The target is the potassium transporter Trk from Alicyclobacillus, possibly a single domain of it: MIGRRSPKTIGVIGAGRFGTGAAEELLNNGHDVLLIDKYAEFLEPYASRCSTAIGDAESIEFLAEAGIKDVDAVINAIGDDETASNHVVINCKDFGLYVMAKAKDATHGKILERLGADHVVYPERDSGIRLARLLTRSAILDMVELYEGVFMMEISAGGELIGRTLDQLDLPRRFGAQVLLIIRGDKTIFSVSATDKVCEGDRIAVQGPAEALQKIARRVELENVRS

The starting binder is a nanobody (VHH) of 116 residues: EVQLVESGGGQVETGGSLRLSCQASGSISSIDQMAWFRQRPGKEREFVATIFISGGVTTYGSSVKGRFTISRDNAKSTVYLQMNSLKPEDTAVYYCYALEGGTHSWGQGTQVTVSS

A model of the two together, with the target as the first chain:
Amino acid sequence: MIGRRSPKTIGVIGAGRFGTGAAEELLNNGHDVLLIDKYAEFLEPYASRCSTAIGDAESIEFLAEAGIKDVDAVINAIGDDETASNHVVINCKDFGLYVMAKAKDATHGKILERLGADHVVYPERDSGIRLARLLTRSAILDMVELYEGVFMMEISAGGELIGRTLDQLDLPRRFGAQVLLIIRGDKTIFSVSATDKVCEGDRIAVQGPAEALQKIARRVELENVRS
Amino acid sequence: EVQLVESGGGQVETGGSLRLSCQASGSISSIDQMAWFRQRPGKEREFVATIFISGGVTTYGSSVKGRFTISRDNAKSTVYLQMNSLKPEDTAVYYCYALEGGTHSWGQGTQVTVSS
């Protein structure tokens, strides 16, 4: 019986640095890629590794003939040509596809959202944020709004968290926040208890208001500096 | 493996027409797509037009749309570029290109010169 990750087929439209980075990651993880650009030299390095098509991605007939309508999802990686980028979103949504799109800037990102892009990314801004977090030794790994005013923060264990049980930390009383789970190596402690101890190398998920979670993060980061 | 031979280049006055031909030979049974590119003096090579061999779908670069037409004769394994309303800016070396089974093939190019 054949092992069971069915490969996905992903259309990558635009073979610049962002698009080829995405294509390489997909290929390295056993997925199929259809790579499209109007510059042949950007496609040539990938010709033996994935399907390629050359042409103007603004044409819906071209996208259909290249095979885009049969892919599982699309990455719109067109950077500088806003008109082409906008048309790709429209055309791919007309095919009923899930579309992730790279935005040139904030204004372009708003346009892509209005045109129906399912997810918009800002690679330069997002990379800048990530670099700042690394430079300042930020403990926050991720933070998302779960519901109106309720957030979940993923944080690297550090500072006062290390070596303490959840009971000793008492985050609910001190901050109005609750540990949901502890990730330790390859395993996850889903049913946390008061006696569970936070260890070096752990990641924890904490739920609460944004202000409370930021206070917890600052205390972790401050304690890391003293260590 | 796939060999491409362009012909039909030459000198023409502004407003004139030329027809380029590109004949493919060798291992041609799996050619998916053929195209024309051009390289103007001091510029990078740029996309002109492409055609899918089996479906006949075409697309064009914005600077040539409406003036140039790509077509095919599958029996002769030949692709044509009809260039109308030529401008001095169309002066370039025109290259034929084929995509065959993951292999990219280029012709040697043919010179088109459009005089004022």
């Amino acid at each position: 019986m054949i092992g069971r990750r069915s490969p996905k087929t992903i259309g990558v439209i635009g073979a610049g640095r962002f698009g080829t980075g995405a294509a390489e990651e997909l290929l390295n993880n056993g997925h199929d890629v259809l790579l499209i650009d109007k510059y042949a030299e950007f496609l040539e390095p990938y010709a033996s590794r994935c399907s390629t098509a050359i042409g103007d991605a603004e044409s819906i007939e071209f996208l259909a003939e290249a095979g885009i309508k049969d892919v599982d999802a699309v990455i719109n990686a067109i950077g500088d040509d806003e008109t082409a980028s906008n048309h790709v979103v429209i055309n791919c949504k007309d095919f009923g596809l899930y579309v992730m799109a790279k935005a040139k800037d904030a204004t372009h990102g708003k346009i892509l959202e209005r045109l129906g892009a399912d997810h918009v990314v800002y690679p330069e801004r997002d990379s800048g944020i990530r670099l700042a977090r690394l430079l300042t030794r930020s403990a926050i790994l991720d933070m998302v709004e779960l519901y109106e005013g309720v957030f979940m923060m993923e944080i690297s264990a550090g500072g006062e968290l290390i070596g303490r049980t959840l009971d000793q930390l008492d985050l609910p009383r001190r901050f109005g926040a609750q540990v949901l789970l502890i990730i330790r190596g390859d395993k996850t402690i889903f049913s946390v208890s008061a006696t569970d101890k936070v260890c070096e190398g752990d990641r924890i998920a904490v739920q609460g208001p944004a202000e409370a979670l930021q206070k917890i993060a600052r205390r972790v980061e401050l304690e890391n500096v003293r260590s | 493996e796939v060999q491409l031979v362009e012909s039909g280049g030459g000198q023409v006055e502004t407003g004139g027409s030329l027809r380029l031909s590109c004949q493919a030979s060798g291992s041609i049974s799996s050619i998916d797509q053929m195209a024309w590119f051009r390289q103007r003096p001091g510029k990078e090579r740029e996309f002109v037009a492409t055609i899918f061999i089996s479906g006949g779908v075409t697309t064009y670069g914005s600077s040539v749309k409406g003036r140039f037409t790509i077509s095919r004769d599958n029996a002769k394994s030949t692709v044509y570029l009809q260039m109308n309303s030529l401008k001095p800016e169309d002066t370039a070396v025109y290259y034929c290109y084929a995509l065959e089974g993951g292999t990219h093939s280029w012709g040697q190019g043919t010179q088109v010169t459009v005089s004022s």

The site on the target centres on a strand, Thr52 to Ile54, and the loop that follows through Gly55 and Asp56. It also takes in Lys38 and two helical patches, one including Ala40, Glu41, Glu44 and Ala47, the other Glu61, Phe62, Glu65 and Ala66. The nanobody meets this mixed nonpolar and acidic surface with its three CDR loops and part of its framework.

Residues are numbered sequentially along each chain, without an antibody numbering scheme. Every structure and binding outcome here is computed, and none comes from measurement. Each step applies edits chosen by a script to the working design, the best one so far, and is compared with it.

## Step 1: p.Phe52Leu

The edit p.Phe52Leu replaces a CDR2 ring that rests against target Phe62, Glu65 and Ala66. The variant ranks lower and is set aside. It has no reliably predicted placement on the target, so the leucine's contacts are unknown. Leucine is hydrophobic too, but it probably cannot reproduce the broad, flat face that phenylalanine presents to this helix.

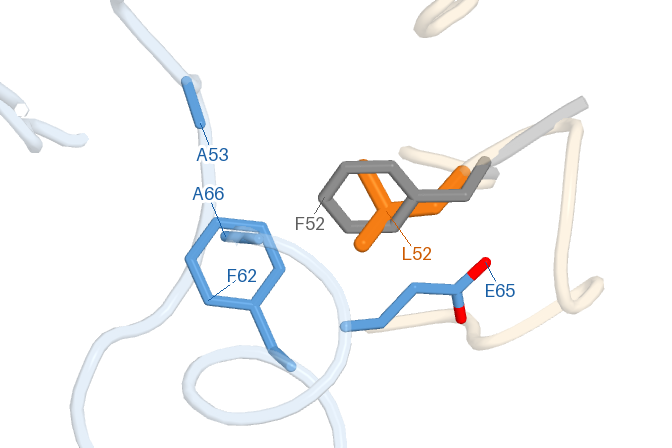
The edit p.Phe52Leu, with the old side chain in gray, the new one in orange, and target Ala53, Phe62, Glu65 and Ala66 in blue. Here and below, any dashes link polar atoms that lie close in one sampled model; only those that persist from model to model count as bonds in the text.

## Step 2: p.Phe52Met and p.His104Ala

Here p.Phe52Met exchanges the same ring for a flexible chain, while p.His104Ala shortens a CDR3 residue that touches target Leu43 and Glu44. Computed binding goes down sharply, and neither edit is kept. The complex is no longer modelled with confidence. Contact with both helical patches may be weakened, though this step cannot divide the loss between the edits.

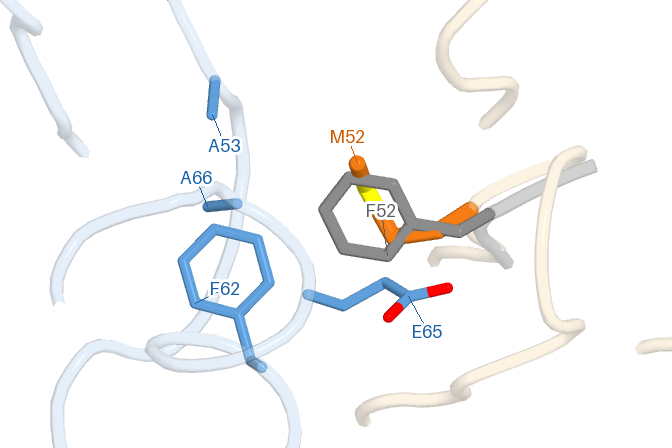
The edit p.Phe52Met beside target Ala53, Phe62, Glu65 and Ala66.

## Step 3: p.Phe52Tyr and p.His104Glu

The edit p.Phe52Tyr adds a hydroxyl to the ring lying on target Phe62, and p.His104Glu puts an acid where histidine meets target Leu43 and Glu44. The pair comes out far behind in the prediction, with no dependable binding geometry. The new carboxylate could repel target Glu44, and the hydroxyl could be awkward to bury, but neither effect is tested separately.

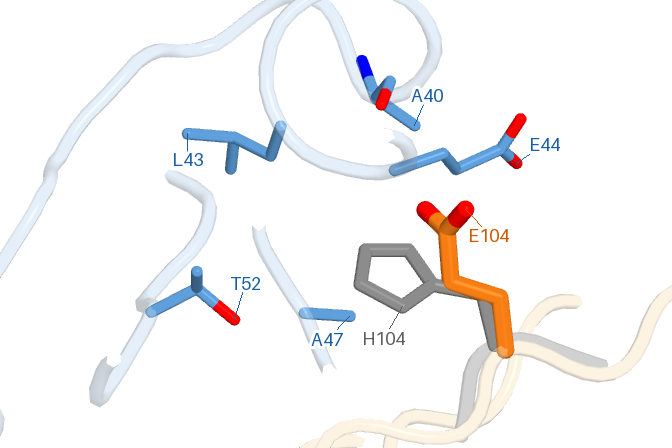
The edit p.His104Glu, laid onto the working design's pose, near target Leu43, Glu44 and Ala47.

## Step 4: p.Thr50Leu

In CDR2, p.Thr50Leu enlarges a residue that only grazes target Ile54 and Gly55. The edit is predicted to be severely damaging, so threonine stays. The model cannot place the variant with confidence. Light contact need not mean spare room: leucine may crowd the target strand or the binder's own neighbouring side chains.

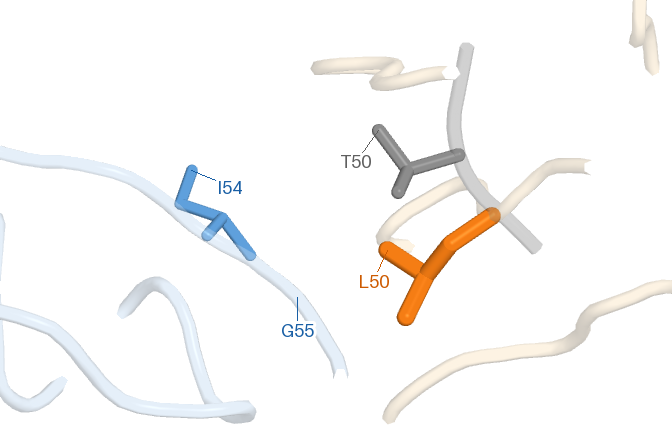
The edit p.Thr50Leu opposite target Ile54 and Gly55.

## Step 5: p.Ser54Asp

With p.Ser54Asp, a negative charge enters a CDR2 position in marginal contact with target Glu65. The edit is predicted to be tolerated, ranking about level with the working design, which retains serine. Aspartate likewise only brushes target Glu65. The side chain is probably exposed enough for water to screen the like charges.

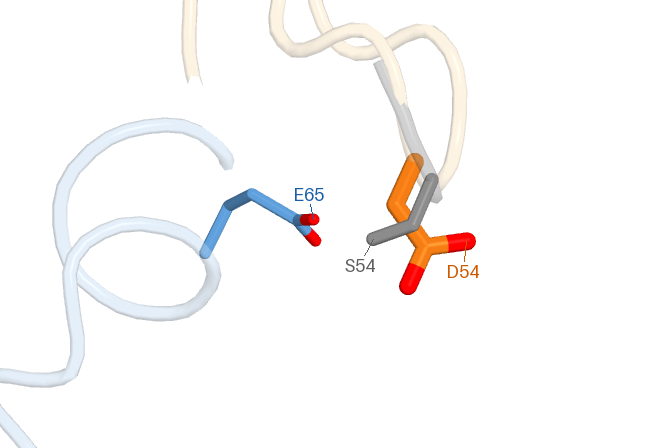
The edit p.Ser54Asp near target Glu65.

## Step 6: p.Thr50Ile and p.Leu99Ser

This step combines p.Thr50Ile, at the light contact with target Ile54 and Gly55, and p.Leu99Ser, at a CDR3 residue that just reaches target Thr52. The variant ranks much lower, and its position on the target is uncertain. Isoleucine preserves threonine's branching but, like leucine in step 4, adds bulk and removes the hydroxyl. That may account for the loss, although the serine edit could also contribute.

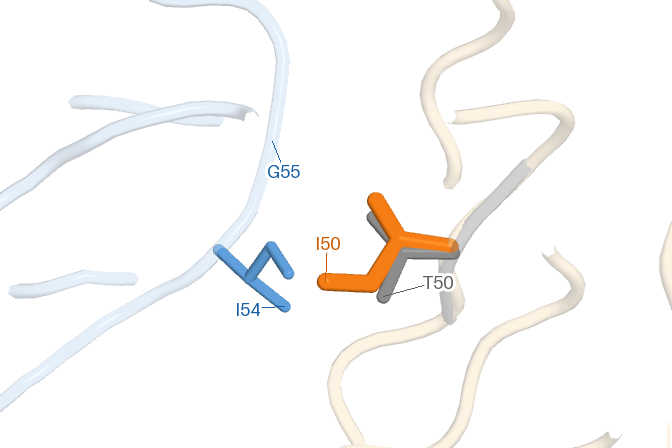
The edit p.Thr50Ile, superimposed on the working design's pose, with target Ile54 and Gly55.

## Step 7: p.Gln33Leu

The edit p.Gln33Leu changes a CDR1 residue that lies against target Ile54 and hydrogen-bonds to its backbone. Computed binding goes down steeply, and glutamine is retained. No trustworthy arrangement of the two chains emerges. A leucine side chain cannot form that hydrogen bond, so it would probably cover a polar backbone group without giving it a partner.

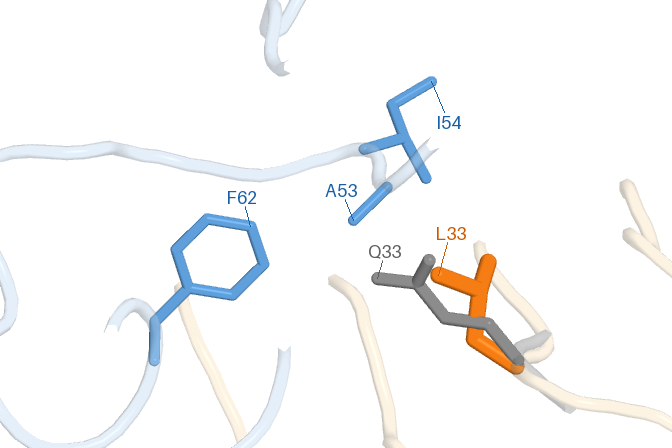
The edit p.Gln33Leu, laid onto the working design's pose, with target Ala53, Ile54 and Phe62.

## Step 8: p.Phe52Arg and p.His104Thr

The edit p.Phe52Arg puts a cation in place of the ring on target Phe62, Glu65 and Ala66, and p.His104Thr shrinks the residue beside target Leu43 and Glu44. Together they are predicted to be strongly damaging, and new contacts cannot be assigned. Arginine might seem suited to an acidic helix, but this spot probably rewards nonpolar packing more than opposite charge. The threonine's share of the loss is unknown.

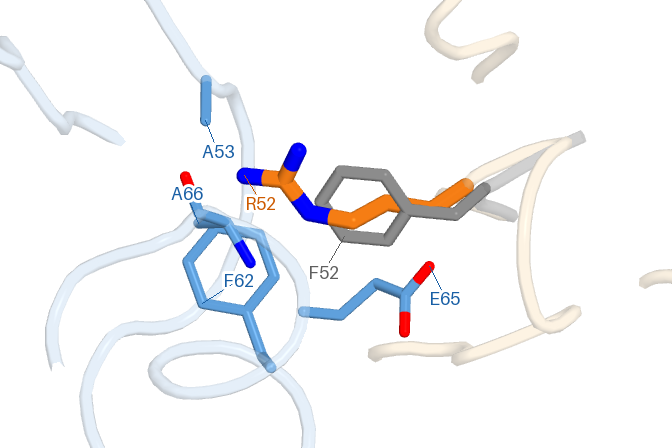
The edit p.Phe52Arg, overlaid on the working design's pose, with target Phe62, Glu65 and Ala66.

## Step 9: p.Val57Tyr

In CDR2, p.Val57Tyr substitutes a large ring for a compact side chain that sits against target Glu61 and Glu65. The variant comes out far behind, with no well-defined binding mode. Tyrosine may simply be too long for the space between the binder loop and the target helix.

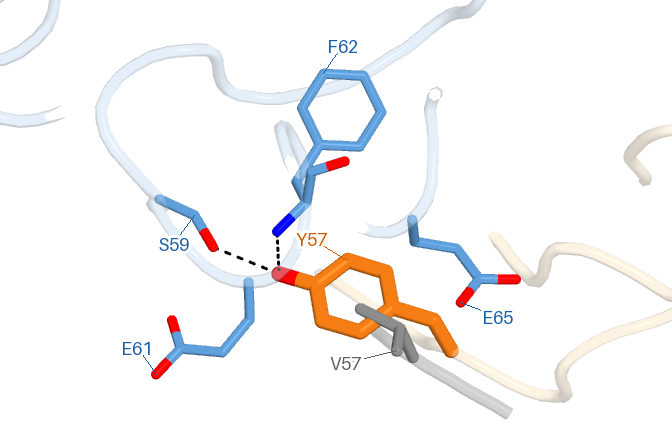
The edit p.Val57Tyr beside target Ser59, Glu61, Phe62 and Glu65.

## Step 10: p.Thr59Ile

The edit p.Thr59Ile removes the hydroxyl of a CDR2 residue that contacts target Gly55, Asp56 and Phe62. It ranks far lower, leaving the starting sequence as the working design. The modelled complex is too uncertain to read. A larger, wholly nonpolar side chain plausibly fits poorly against the polar backbone of the target loop.

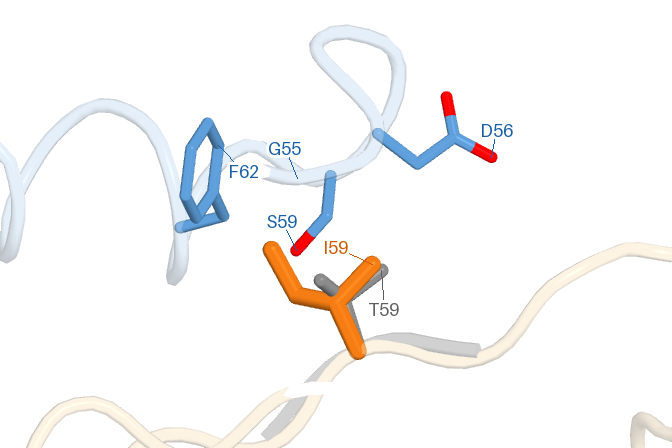
The edit p.Thr59Ile, laid onto the working design's pose, with target Gly55, Asp56 and Phe62.

## Step 11: p.Val57Thr

With p.Val57Thr, a hydroxyl replaces one methyl of the valine touching target Glu61 and Glu65. Computed binding goes up, and the variant becomes the working design.

Binder Thr57 keeps both contacts and hydrogen-bonds to target Glu65 through its side chain and its backbone. Nearby, the backbone of binder Gly55 also bonds to that glutamate, while binder Thr59 gives up its contact with target Gly55 and gains a hydrogen bond to the backbone of target Asp56. Threonine has nearly the shape of valine, so it likely preserves the fit while offering the carboxylate a donor, which may settle the whole loop.

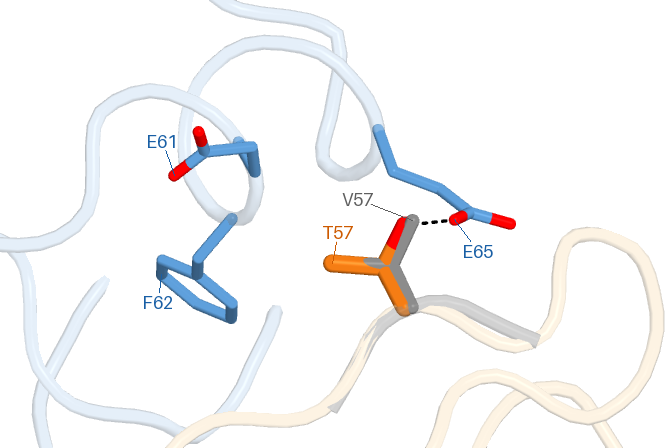
The edit p.Val57Thr with target Glu61, Phe62 and Glu65.

## Step 12: p.Phe52Ile and p.Tyr97Phe

The edit p.Phe52Ile replaces the ring on target Phe62, Glu65 and Ala66, and p.Tyr97Phe takes the hydroxyl from a CDR3 residue resting on target Ala40 and Ile54. The pair ranks far below the working design and is dropped.

Binder Ile52 reaches the same residues as before, but Phe97 retains only target Ile54. Binder Trp106 loses its hydrogen bond to target Glu44, while binder Thr59 gains packing against target Asp56. A looser fit around target Ala40, a poorer match from isoleucine, or both could explain the result.

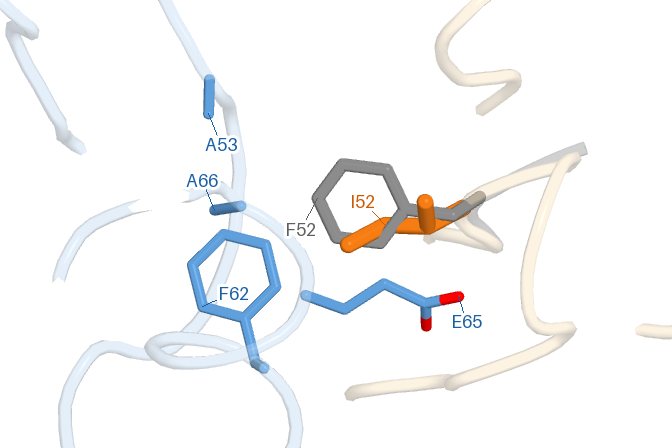
The edit p.Phe52Ile beside target Ala53, Phe62, Glu65 and Ala66.

## Step 13: p.Phe52Met and p.Thr57Val

Here p.Phe52Met again removes the ring from the target helix, and p.Thr57Val reverts the residue that hydrogen-bonds to target Glu65. The combination is predicted to be highly damaging, so binder Phe52 and Thr57 stay.

Methionine still touches target Phe62, Glu65 and Ala66. Valine lies against target Glu61, Phe62 and Glu65 but lacks threonine's hydrogen bonds, which probably explains part of the loss. Methionine may add to it, since touching the same neighbours does not ensure an equally close fit.

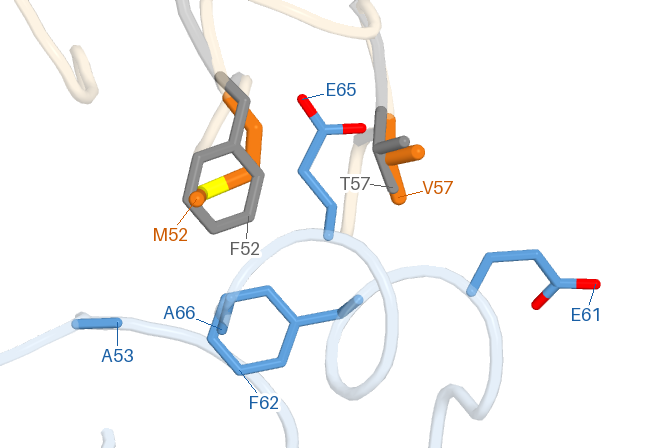
The edits p.Thr57Val and p.Phe52Met with target Glu61, Phe62, Glu65 and Ala66.

## Step 14: p.Thr59Ile and p.Tyr97Arg

The edit p.Thr59Ile now alters a residue that bonds to the backbone of target Asp56 and touches target Phe62, while p.Tyr97Arg brings charge to the contact with target Ala40 and Ile54. Computed binding goes down by a wide margin, and no reliable complex is obtained. Isoleucine cannot supply the hydroxyl's bond and is already damaging alone in step 10, so little can be inferred about arginine.

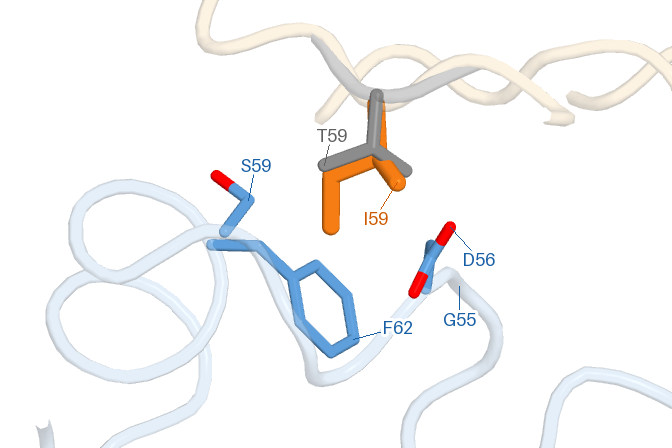
The edit p.Thr59Ile, superimposed on the working design's pose, near target Gly55, Asp56, Ser59 and Phe62.

## Step 15: p.Gly55Leu

In CDR2, p.Gly55Leu adds a side chain to the glycine whose backbone bonds to target Glu65. The variant comes out well behind in the prediction, a large loss that leaves its placement unresolved. Glycine can adopt backbone angles unfavorable to other residues, and the loop may need them to face the glutamate.

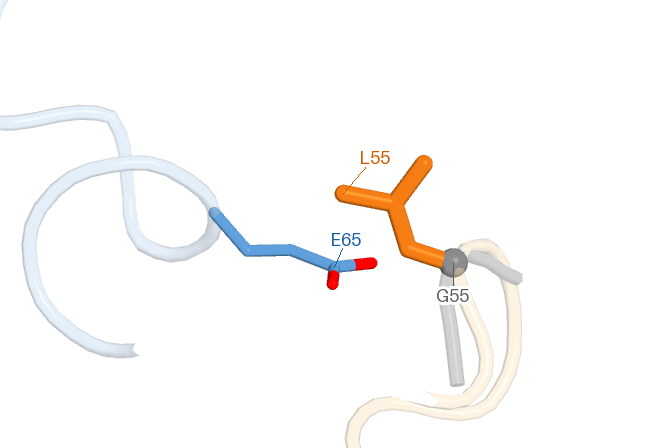
The edit p.Gly55Leu, laid onto the working design's pose, with target Glu65.

## Step 16: p.Glu100Leu and p.His104Tyr

In CDR3, p.Glu100Leu removes an acid that has no persistent target contact, and p.His104Tyr enlarges the ring now touching target Leu43, Glu44 and Ala47. The pair is predicted to be advantageous, and both edits are carried forward.

Binder Tyr104 rests on target Glu44 and Ala47, while binder Leu100 finds no steady partner. Binder Thr57 gains contact with target Phe62, and binder Thr59 with target Asp56, although the binder's own Glu44 comes near the like-charged target Glu41. These contacts do not clearly explain the gain. A broader ring may cover the helix better, or a less negative binder may suit the acidic site; neither edit is isolated.

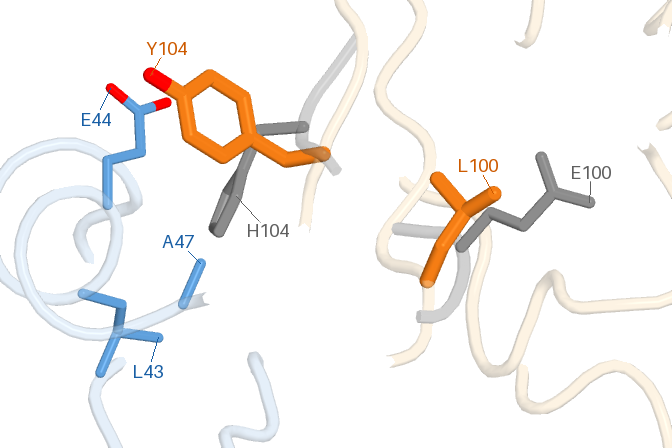
The edits p.His104Tyr and p.Glu100Leu with target Leu43, Glu44 and Ala47.

## The resulting design

The best design, from step 16, carries p.Val57Thr, p.Glu100Leu and p.His104Tyr. It ranks far higher than the start, and its interface is predicted with confidence.

Its sequence is: EVQLVESGGGQVETGGSLRLSCQASGSISSIDQMAWFRQRPGKEREFVATIFISGGTTTYGSSVKGRFTISRDNAKSTVYLQMNSLKPEDTAVYYCYALLGGTYSWGQGTQVTVSS

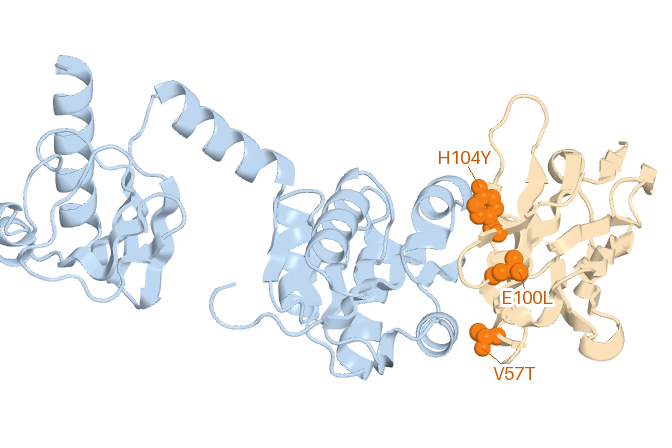
The whole final complex, with the target in pale blue, the binder in pale orange, and side chains that differ from the start as orange spheres.

## What this target wants from a binder

At the target helix bearing Phe62 and Glu65, the predictions favor a flat nonpolar ring accompanied by small hydrogen-bond donors. Binder Phe52 supplies the ring, and every variant replacing it ranks lower, though only leucine is tried as a lone edit. Binder Thr57 and the backbone of binder Gly55 engage target Glu65, while binder Thr59 bonds to the adjacent target loop.

Around target Ile54, the favored arrangement has binder Gln33 bonding to the backbone, a small Thr50, and aromatic packing from binder Phe37, Phe47 and Tyr97. Binder Tyr104 and Trp106 cover the other helical patch, with tyrosine favored in combination with a neutral Leu100. The framework rings are never edited, so their importance rests on modelled contacts alone.

The predictions argue against bulky side chains at binder positions 50, 55 and 57, and against replacing the polar groups at 33 and 59 with hydrocarbon. Added charge is tolerated at the peripheral binder position 54, whereas variants placing it at 52, 97 or 104 all rank far lower, each alongside another edit. The clearest predicted gain comes from keeping a shape that already fits and adding a hydrogen-bond donor where the target offers an acceptor.